How does a small helical protein grip a surface where aromatic rings, which favor burial, lie among charged side chains, which need water or a partner? That is the problem this site on a Bacillota 8-oxo-dGTP diphosphatase poses to a 64-residue minibinder. All structures and binding effects here are inferred by computation, not observed.

Target: MSKAEKTIITNMCMIENDKGQILIQDRVSSNWPGVTFPGGKVEKNESFVDSVIREVFEEIGLVIKNPQICGTKQFQTEDDERYIVLMYKTNQYSGNLRSSDEGEVFWIDKYELGTYNLANDFNEMFRVMDSDTLSEFYYDESWNVQLK

Starting binder: MSEFLERIVARVEKLNGGLPGFPEIMEKVARDIEENGNLPDDDDEAAAAAAHQFMKEFNYVRSQ

Computed backbone of the complex, before any changes:
């Protein structure tokens, strides 16, 4: 018998400017130093698009437009919850960047990512987000990374 | 070992603790994480990434 599944749904957004640079946040309040894309948890009764627009604005001050799904990351937690990261990208935004308590924000060239302290498996996530042919980053039951 | 890393190790034990050699392999993995400091900020994502790192080490040890 099938039952509803508890889920945790989050997002992140790769924002690109006219020079093809991407926006990163270097988080200073985290347990580990490292770079990430802005994002956060989807709230109850909130649309996925509204959520990523809100998170980007709260964290870095930009108002993004037309975010498009470019991949997903998902796995089961030890409490048997489906953890989902909705990966968005956009090149449409307005407003002014601001750093926050969560970290400094700045534009980099994509080739510069390797010069930063990246969280584990971030390169695989970026490959999915920047690919025309990959859709998913999946941790399987044996905790191997599958790119699909 | 930091309080965060202790929480993550406990979660990996719930996931992989039944595998042969878990204590020795996890000790090495935890030391590597502590020295290199590169887990995701979110606890659920960090536990998944650490479990992945554990499985890579576990599979390497089995191939010896």

Each round mutates the incumbent, the best binder so far.

Problem 1. Does Glu45→Ile, in helix 3, hurt binding?

Solution. Yes, predicted binding falls sharply, and no reliable pose emerges. Glu45 salt-bridges target Lys73, hydrogen-bonds to Tyr83 and lies against Phe75. Isoleucine can make neither polar bond, which probably explains the loss.

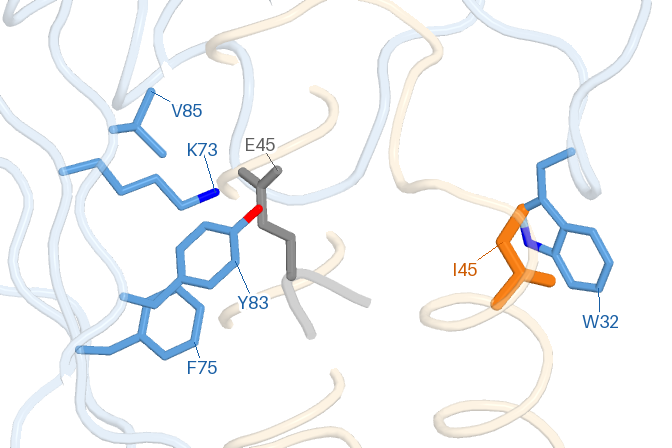
Glu45→Ile overlaid on the earlier pose near target Lys73, Phe75 and Tyr83, with the old side chain gray, the new orange and target residues blue. These views use one predicted model apiece and draw its polar contacts as dashes; the text counts only contacts that most of the models share.

Problem 2. Is Pro40→Glu, in the loop before helix 3, enhancing, neutral or detrimental?

Solution. Strongly detrimental to predicted affinity, with the binder's placement uncertain. Pro40 rests on target Ala119. Glutamate may loosen the loop while bringing charge to a nonpolar contact.

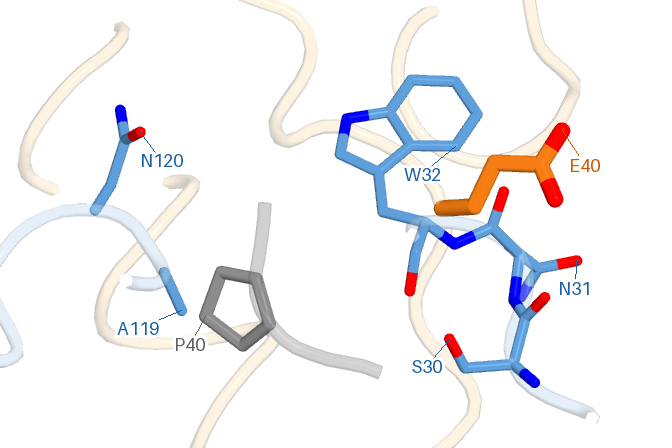
Pro40→Glu overlaid on the earlier pose near target Trp32 and Ala119.

Problem 3. Following Phe4→Ser/His52→Lys, how does the binder compare with the incumbent?

Solution. It is predicted to bind far worse, with no dependable pose. Phe4, in helix 1, covers target Asn31 and Trp32. His52, in helix 3, meets target Tyr139 and Val145 and hydrogen-bonds to the Trp143 backbone. Losing either ring could be responsible.

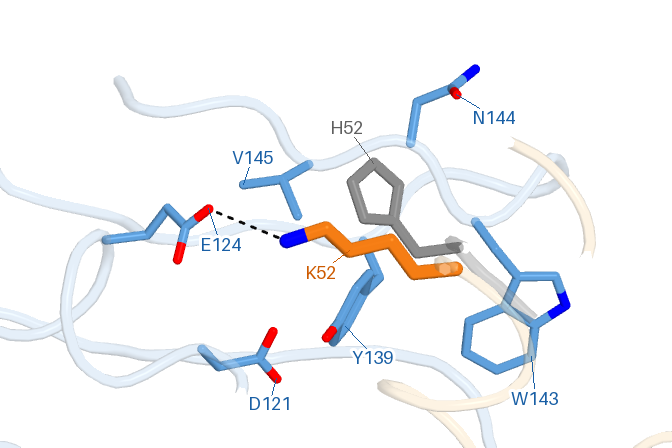
His52→Lys near target Tyr139, Trp143 and Val145.

Problem 4. Does Gly37→Ser/Leu39→Val/Ala49→Ser hurt binding?

Solution. Yes, severely in the prediction. In the loop, position 37 loses its backbone hydrogen bond to target Asn117, and the shorter Val39 only grazes target Trp32. Ser49, in helix 3, gains a hydrogen bond to target Asp121, but the pose shifts and helix 1 loses packing.

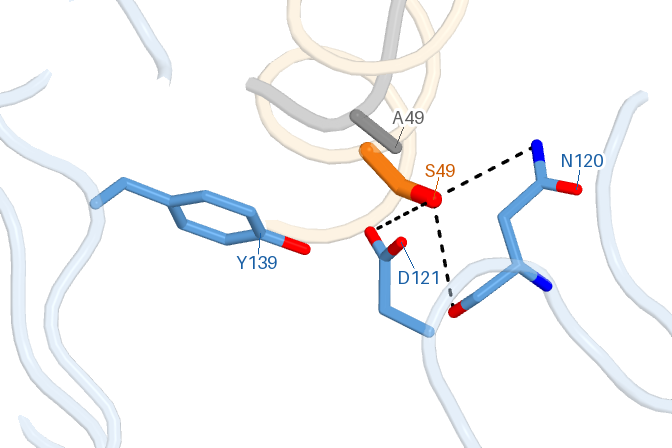
Ala49→Ser near target Asn120, Asp121 and Tyr139.

Problem 5. Is Ile33→Tyr/Leu39→Phe/Glu45→Phe enhancing, neutral or detrimental?

Solution. Heavily detrimental by computation, leaving no trustworthy pose. Ile33, in helix 2, and Leu39 both contact target Trp32, where larger rings may not fit. Phe45 also forfeits the salt bridge to target Lys73, so the cause cannot be singled out.

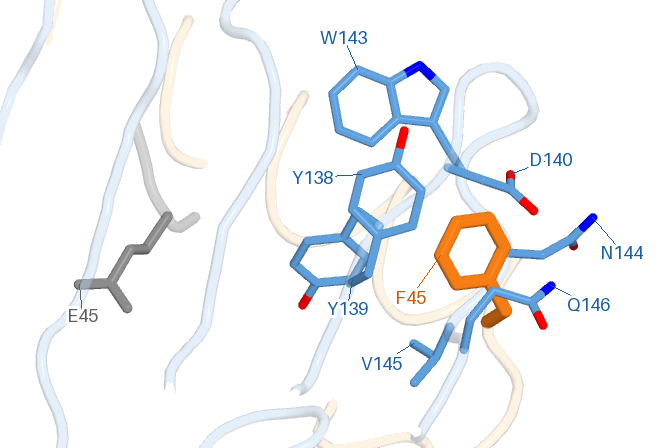
Glu45→Phe overlaid on the earlier pose, with target Tyr139, Trp143 and Val145 drawn.

Problem 6. Following Leu15→Arg/Asp44→Ala, how does the binder compare?

Solution. It is predicted to bind better and becomes the incumbent. Arg15, in helix 1, keeps leucine's packing on target Glu78 and Trp143 and adds a hydrogen bond to the Glu141 backbone. Ala44, in helix 3, stays against target Tyr83 while removing a negative charge near Glu78. Either change could suit this acidic patch.

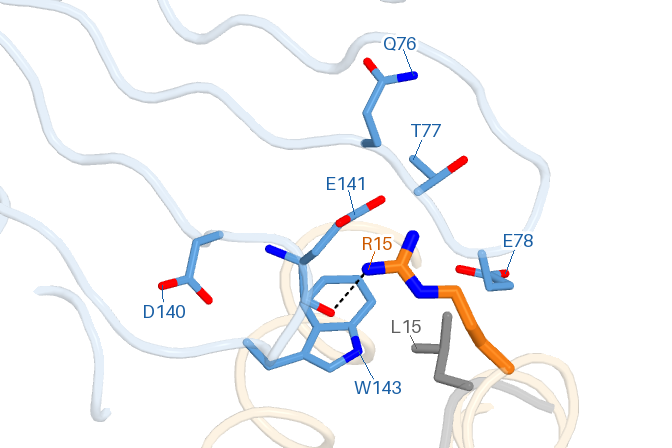
Leu15→Arg near target Glu78, Glu141 and Trp143.

Problem 7. Does Ala49→Ile hurt binding?

Solution. Yes, predicted binding weakens. Alanine just brushes target Tyr139, whereas isoleucine reaches Asn120 and Asp121. However, binder Glu45 loses its packing on target Phe75 and its hydrogen bond to Tyr83, perhaps a poor trade in this setting.

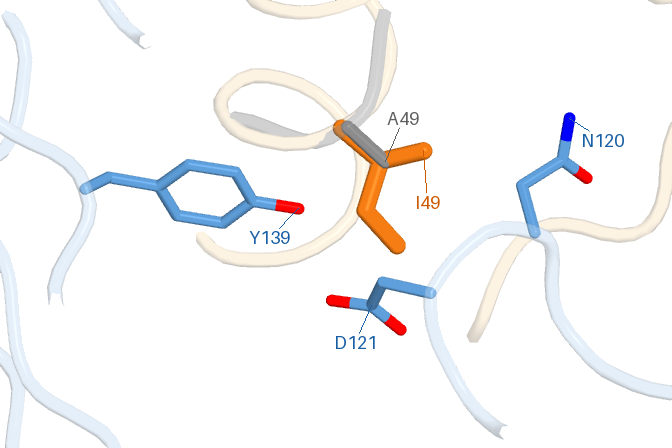
Ala49→Ile near target Asn120, Asp121 and Tyr139.

Problem 8. Is Ala49→Ile/Gln53→Arg/Asn59→Arg, all in helix 3, enhancing, neutral or detrimental?

Solution. Detrimental, as modelled. Ile49 packs as in round 7, Arg53 inherits glutamine's contact with target Asn120, and Arg59 gains a hydrogen bond to target Asn144. These seem not to offset another loss of the bond between binder Glu45 and target Tyr83.

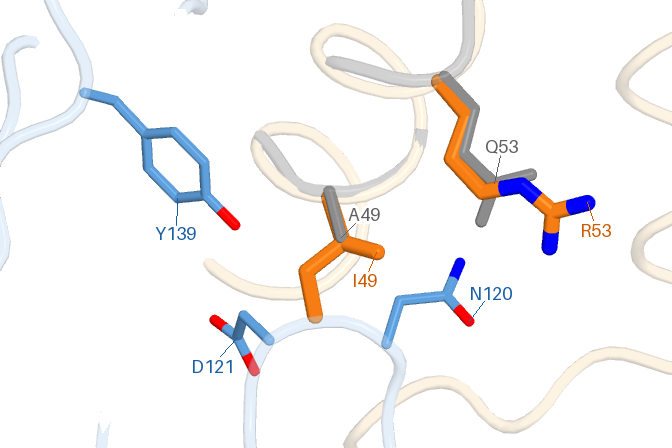
Ala49→Ile and Gln53→Arg near target Asn120 and Asp121.

Problem 9. Following Ile33→Val/Leu39→Arg, how does the binder compare?

Solution. It is expected to bind worse. Both original side chains lean on target Trp32, but Val33 falls out of steady contact and Arg39 only skims it, near the like-charged target Arg27. Binder Asn38 also loses its backbone bond to target Asn120. Thinner cover on the tryptophan is a plausible cause.

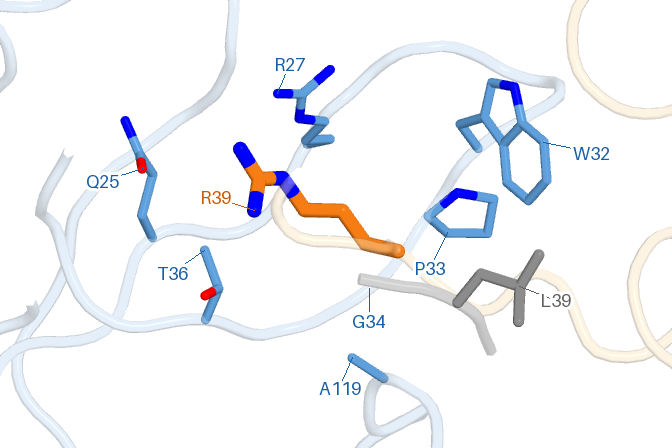
Leu39→Arg, with the old binder overlaid on the new pose, near target Arg27, Trp32 and Pro33.

Problem 10. Does Ile33→Met/Ala49→Ile/Asn59→Arg hurt binding?

Solution. Yes, computed binding declines. Ile49 and Arg59 repeat their round 8 contacts, while Met33 hardly reaches target Trp32. Once more, binder Glu45 loses its hydrogen bond to target Tyr83, which may contribute.

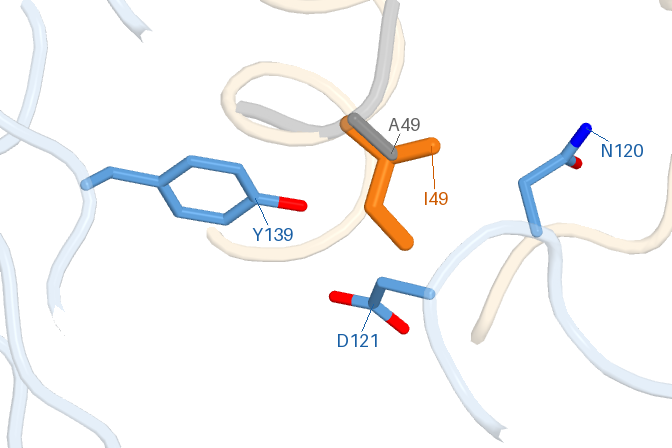
Ala49→Ile beside target Asn120, Asp121 and Tyr139.

Problem 11. Is Phe4→Gln/Leu39→Glu/Ala48→Gly enhancing, neutral or detrimental?

Solution. Strongly detrimental in the model, which settles on no convincing pose. Two hydrophobic partners of target Trp32 turn polar, and helix 3 loses the Ala48 methyl nestled among target Phe75, Tyr139 and Trp143. Any of these could undermine the nonpolar packing.

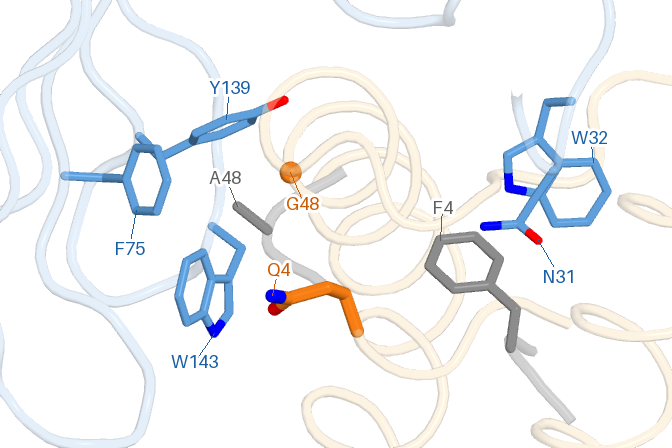
Phe4→Gln and Ala48→Gly overlaid on the earlier pose near target Trp32, Phe75, Tyr139 and Trp143.

Problem 12. Following Arg11→Glu, in helix 1, how does the binder compare?

Solution. It is predicted to bind much worse. Arg11 salt-bridges target Glu78, whereas Glu11 lies against Trp143 instead. Binder Arg7 takes over the bridge, but binder Lys14 loses its own to target Asp79. Negative charge apparently suits this acidic loop poorly.

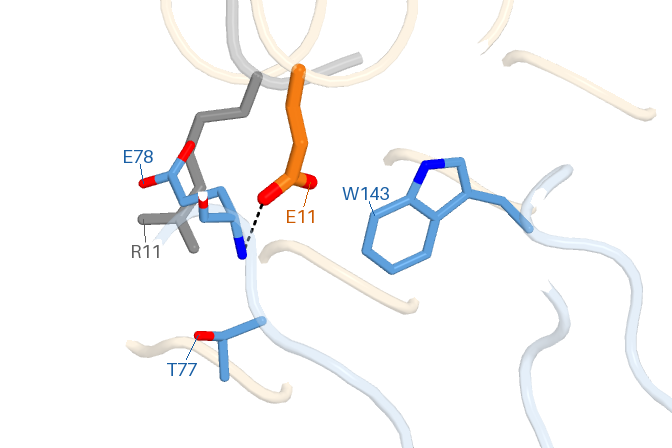
Arg11→Glu, with the old binder overlaid on the new pose, near target Glu78 and Trp143.

Problem 13. Does Ala50→Leu, in helix 3, hurt binding?

Solution. No, it improves predicted binding and is carried forward. Neither side chain steadily touches the target, so direct contact cannot explain it. Leucine may steady the binder's fold: binder Arg15, Asn16 and Asn38 gain hydrogen bonds to target Gln76, Trp143 and Pro33 respectively, although binder Asp42 loses a salt bridge to target Lys41.

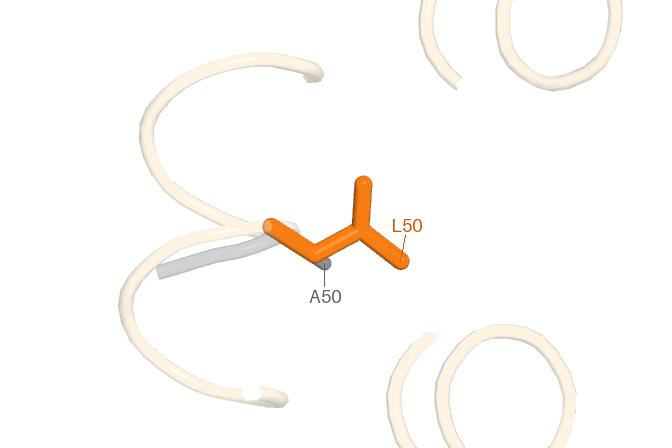
Ala50→Leu, with no target residue close enough to draw.

Problem 14. Is Ala49→Tyr/Ala51→Met/Gln53→Glu enhancing, neutral or detrimental?

Solution. Detrimental to predicted affinity. Along helix 3, Tyr49 gains a hydrogen bond to target Asn120, Glu53 largely withdraws from that residue, and Met51 keeps alanine's contact with target Trp143. In helix 1, Arg15 replaces Lys14 as partner to target Asp79. The contacts reveal no single cause.

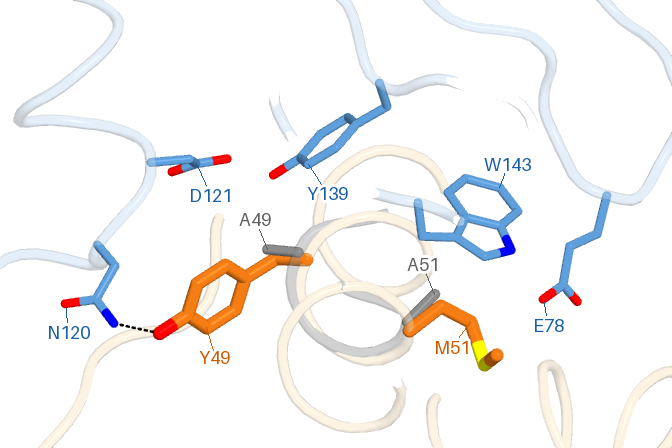
Ala49→Tyr and Ala51→Met near target Asn120, Asp121 and Trp143.

Problem 15. Following Ala30→Val/Ile33→Met/Ala49→Ile, how does the binder compare?

Solution. It is predicted to bind better and becomes the incumbent. Val30, in helix 2, makes no steady target contact, Met33 loosens the hold on target Trp32, and Ile49 packs against target Asn120 and Asp121. The loop's contacts rearrange, with binder Asp41 leaving target Arg27 for Ser30 and Asn31. Unlike in earlier rounds with Ile49, binder Glu45 keeps its bond to target Tyr83. The surroundings, now including Val30 and Leu50, seem to matter, but no single mutation earns the credit.

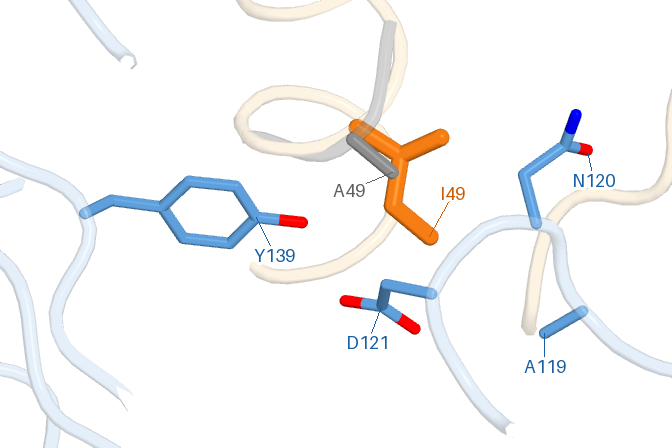
Ala49→Ile near target Ala119, Asn120 and Asp121.

Problem 16. Does Leu39→Ala/Ala48→Gly hurt binding?

Solution. Yes, the predicted loss is large. Ala39 still contacts target Trp32 and gains a backbone hydrogen bond to Arg27, but binder Gly37 and Asn38 let go of that tryptophan. Gly48 scarcely meets target Phe75, Tyr139 and Trp143. Both mutations remove nonpolar surface, and glycine may also weaken the helix.

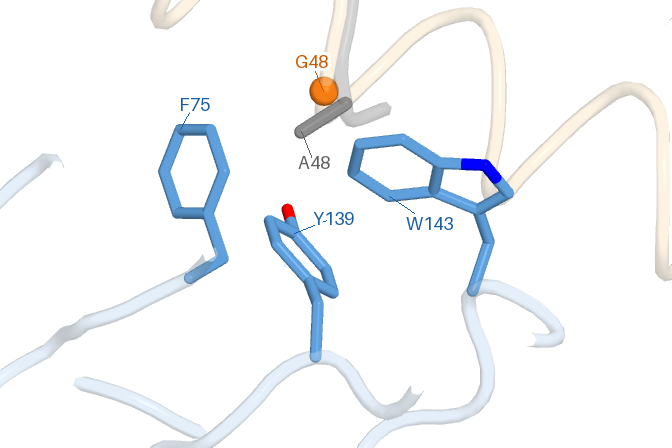
Ala48→Gly near target Phe75, Tyr139 and Trp143.

Problem 17. Is Phe4→Leu/Ala48→Leu enhancing, neutral or detrimental?

Solution. Strongly detrimental, as computed. Both leucines keep the original partners, yet binder Gly37 and Asn38 lose contacts with target Trp32, and binder Asp41 with target Ser30. Leu48 may crowd the aromatic cluster, or Leu4 may cover the tryptophan less well than a ring does.

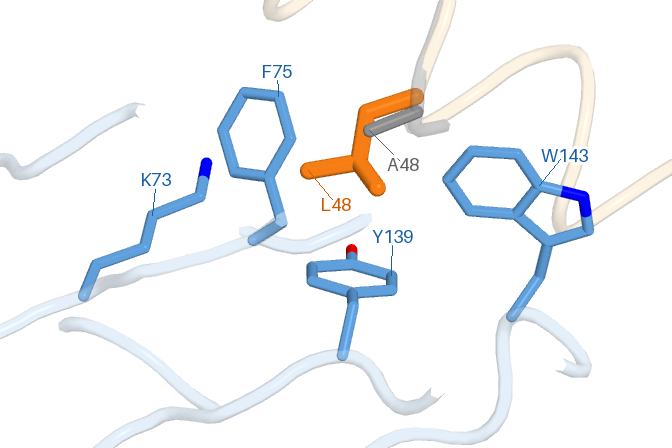
Ala48→Leu near target Phe75, Tyr139 and Trp143.

Problem 18. Following Leu5→His, in helix 1, how does the binder compare?

Solution. It is expected to bind far worse. Histidine still lies against target Trp32, as leucine does, but binder Asp41 loses its packing on target Ser30 and its bond to the Asn31 backbone. A more polar side chain here may unsettle the hydrophobic group around the tryptophan.

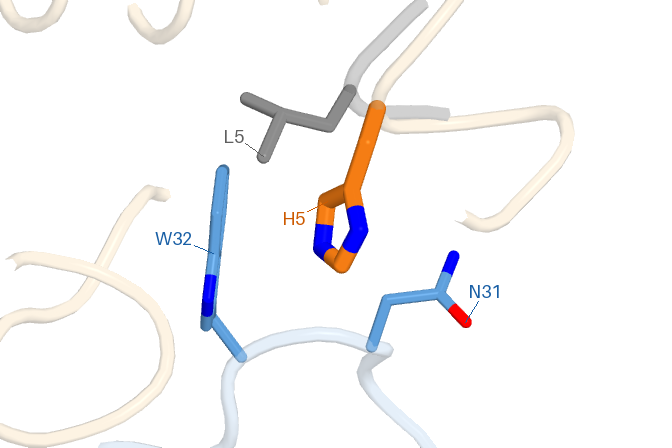
Leu5→His near target Asn31 and Trp32.

The best design overall comes from round 15 and carries Leu15→Arg/Ala30→Val/Ile33→Met/Asp44→Ala/Ala49→Ile/Ala50→Leu. It has a confidently modelled interface and is predicted to bind far better than the starting binder.

Final binder: MSEFLERIVARVEKRNGGLPGFPEIMEKVVRDMEENGNLPDDDAEAAAILAHQFMKEFNYVRSQ

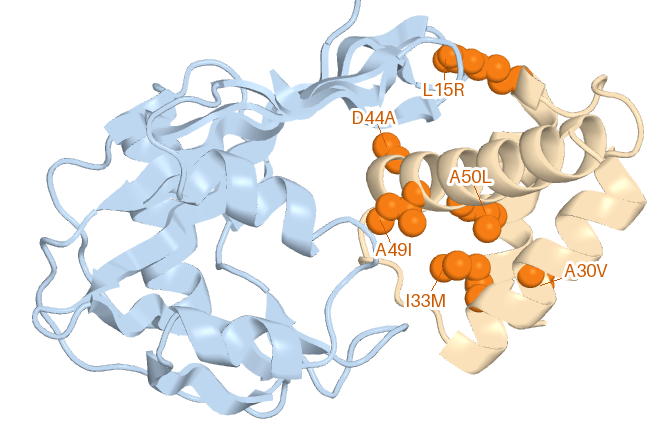
The final complex, with the target pale blue, the binder pale orange and side chains that differ from the start as orange spheres.

The predictions favor a binder that covers two aromatic patches. Target Trp32 takes hydrophobic partners at binder Phe4, Leu5 and Leu39, while the cluster of target Phe75, Tyr139 and Trp143 takes a small Ala48, flanked by Ala51 and His52. Several of these preferences rest only on combined mutations.

They also favor matched charges: binder Glu45 for target Lys73 and Tyr83, and binder Arg11, Lys14 and Arg15, with a neutral Ala44, for the region around target Glu78 and Asp79. The binder loop appears best left with Pro40 and the hydrogen-bonding Gly37, Asn38 and Asp41. Leu50 helps from outside the interface, while Ile49 is favored only in some settings. Avoid a nonpolar residue at binder position 45, acid at 11 or 40, polar replacements for the tryptophan's hydrophobic partners and, more tentatively, glycine or added bulk at 48.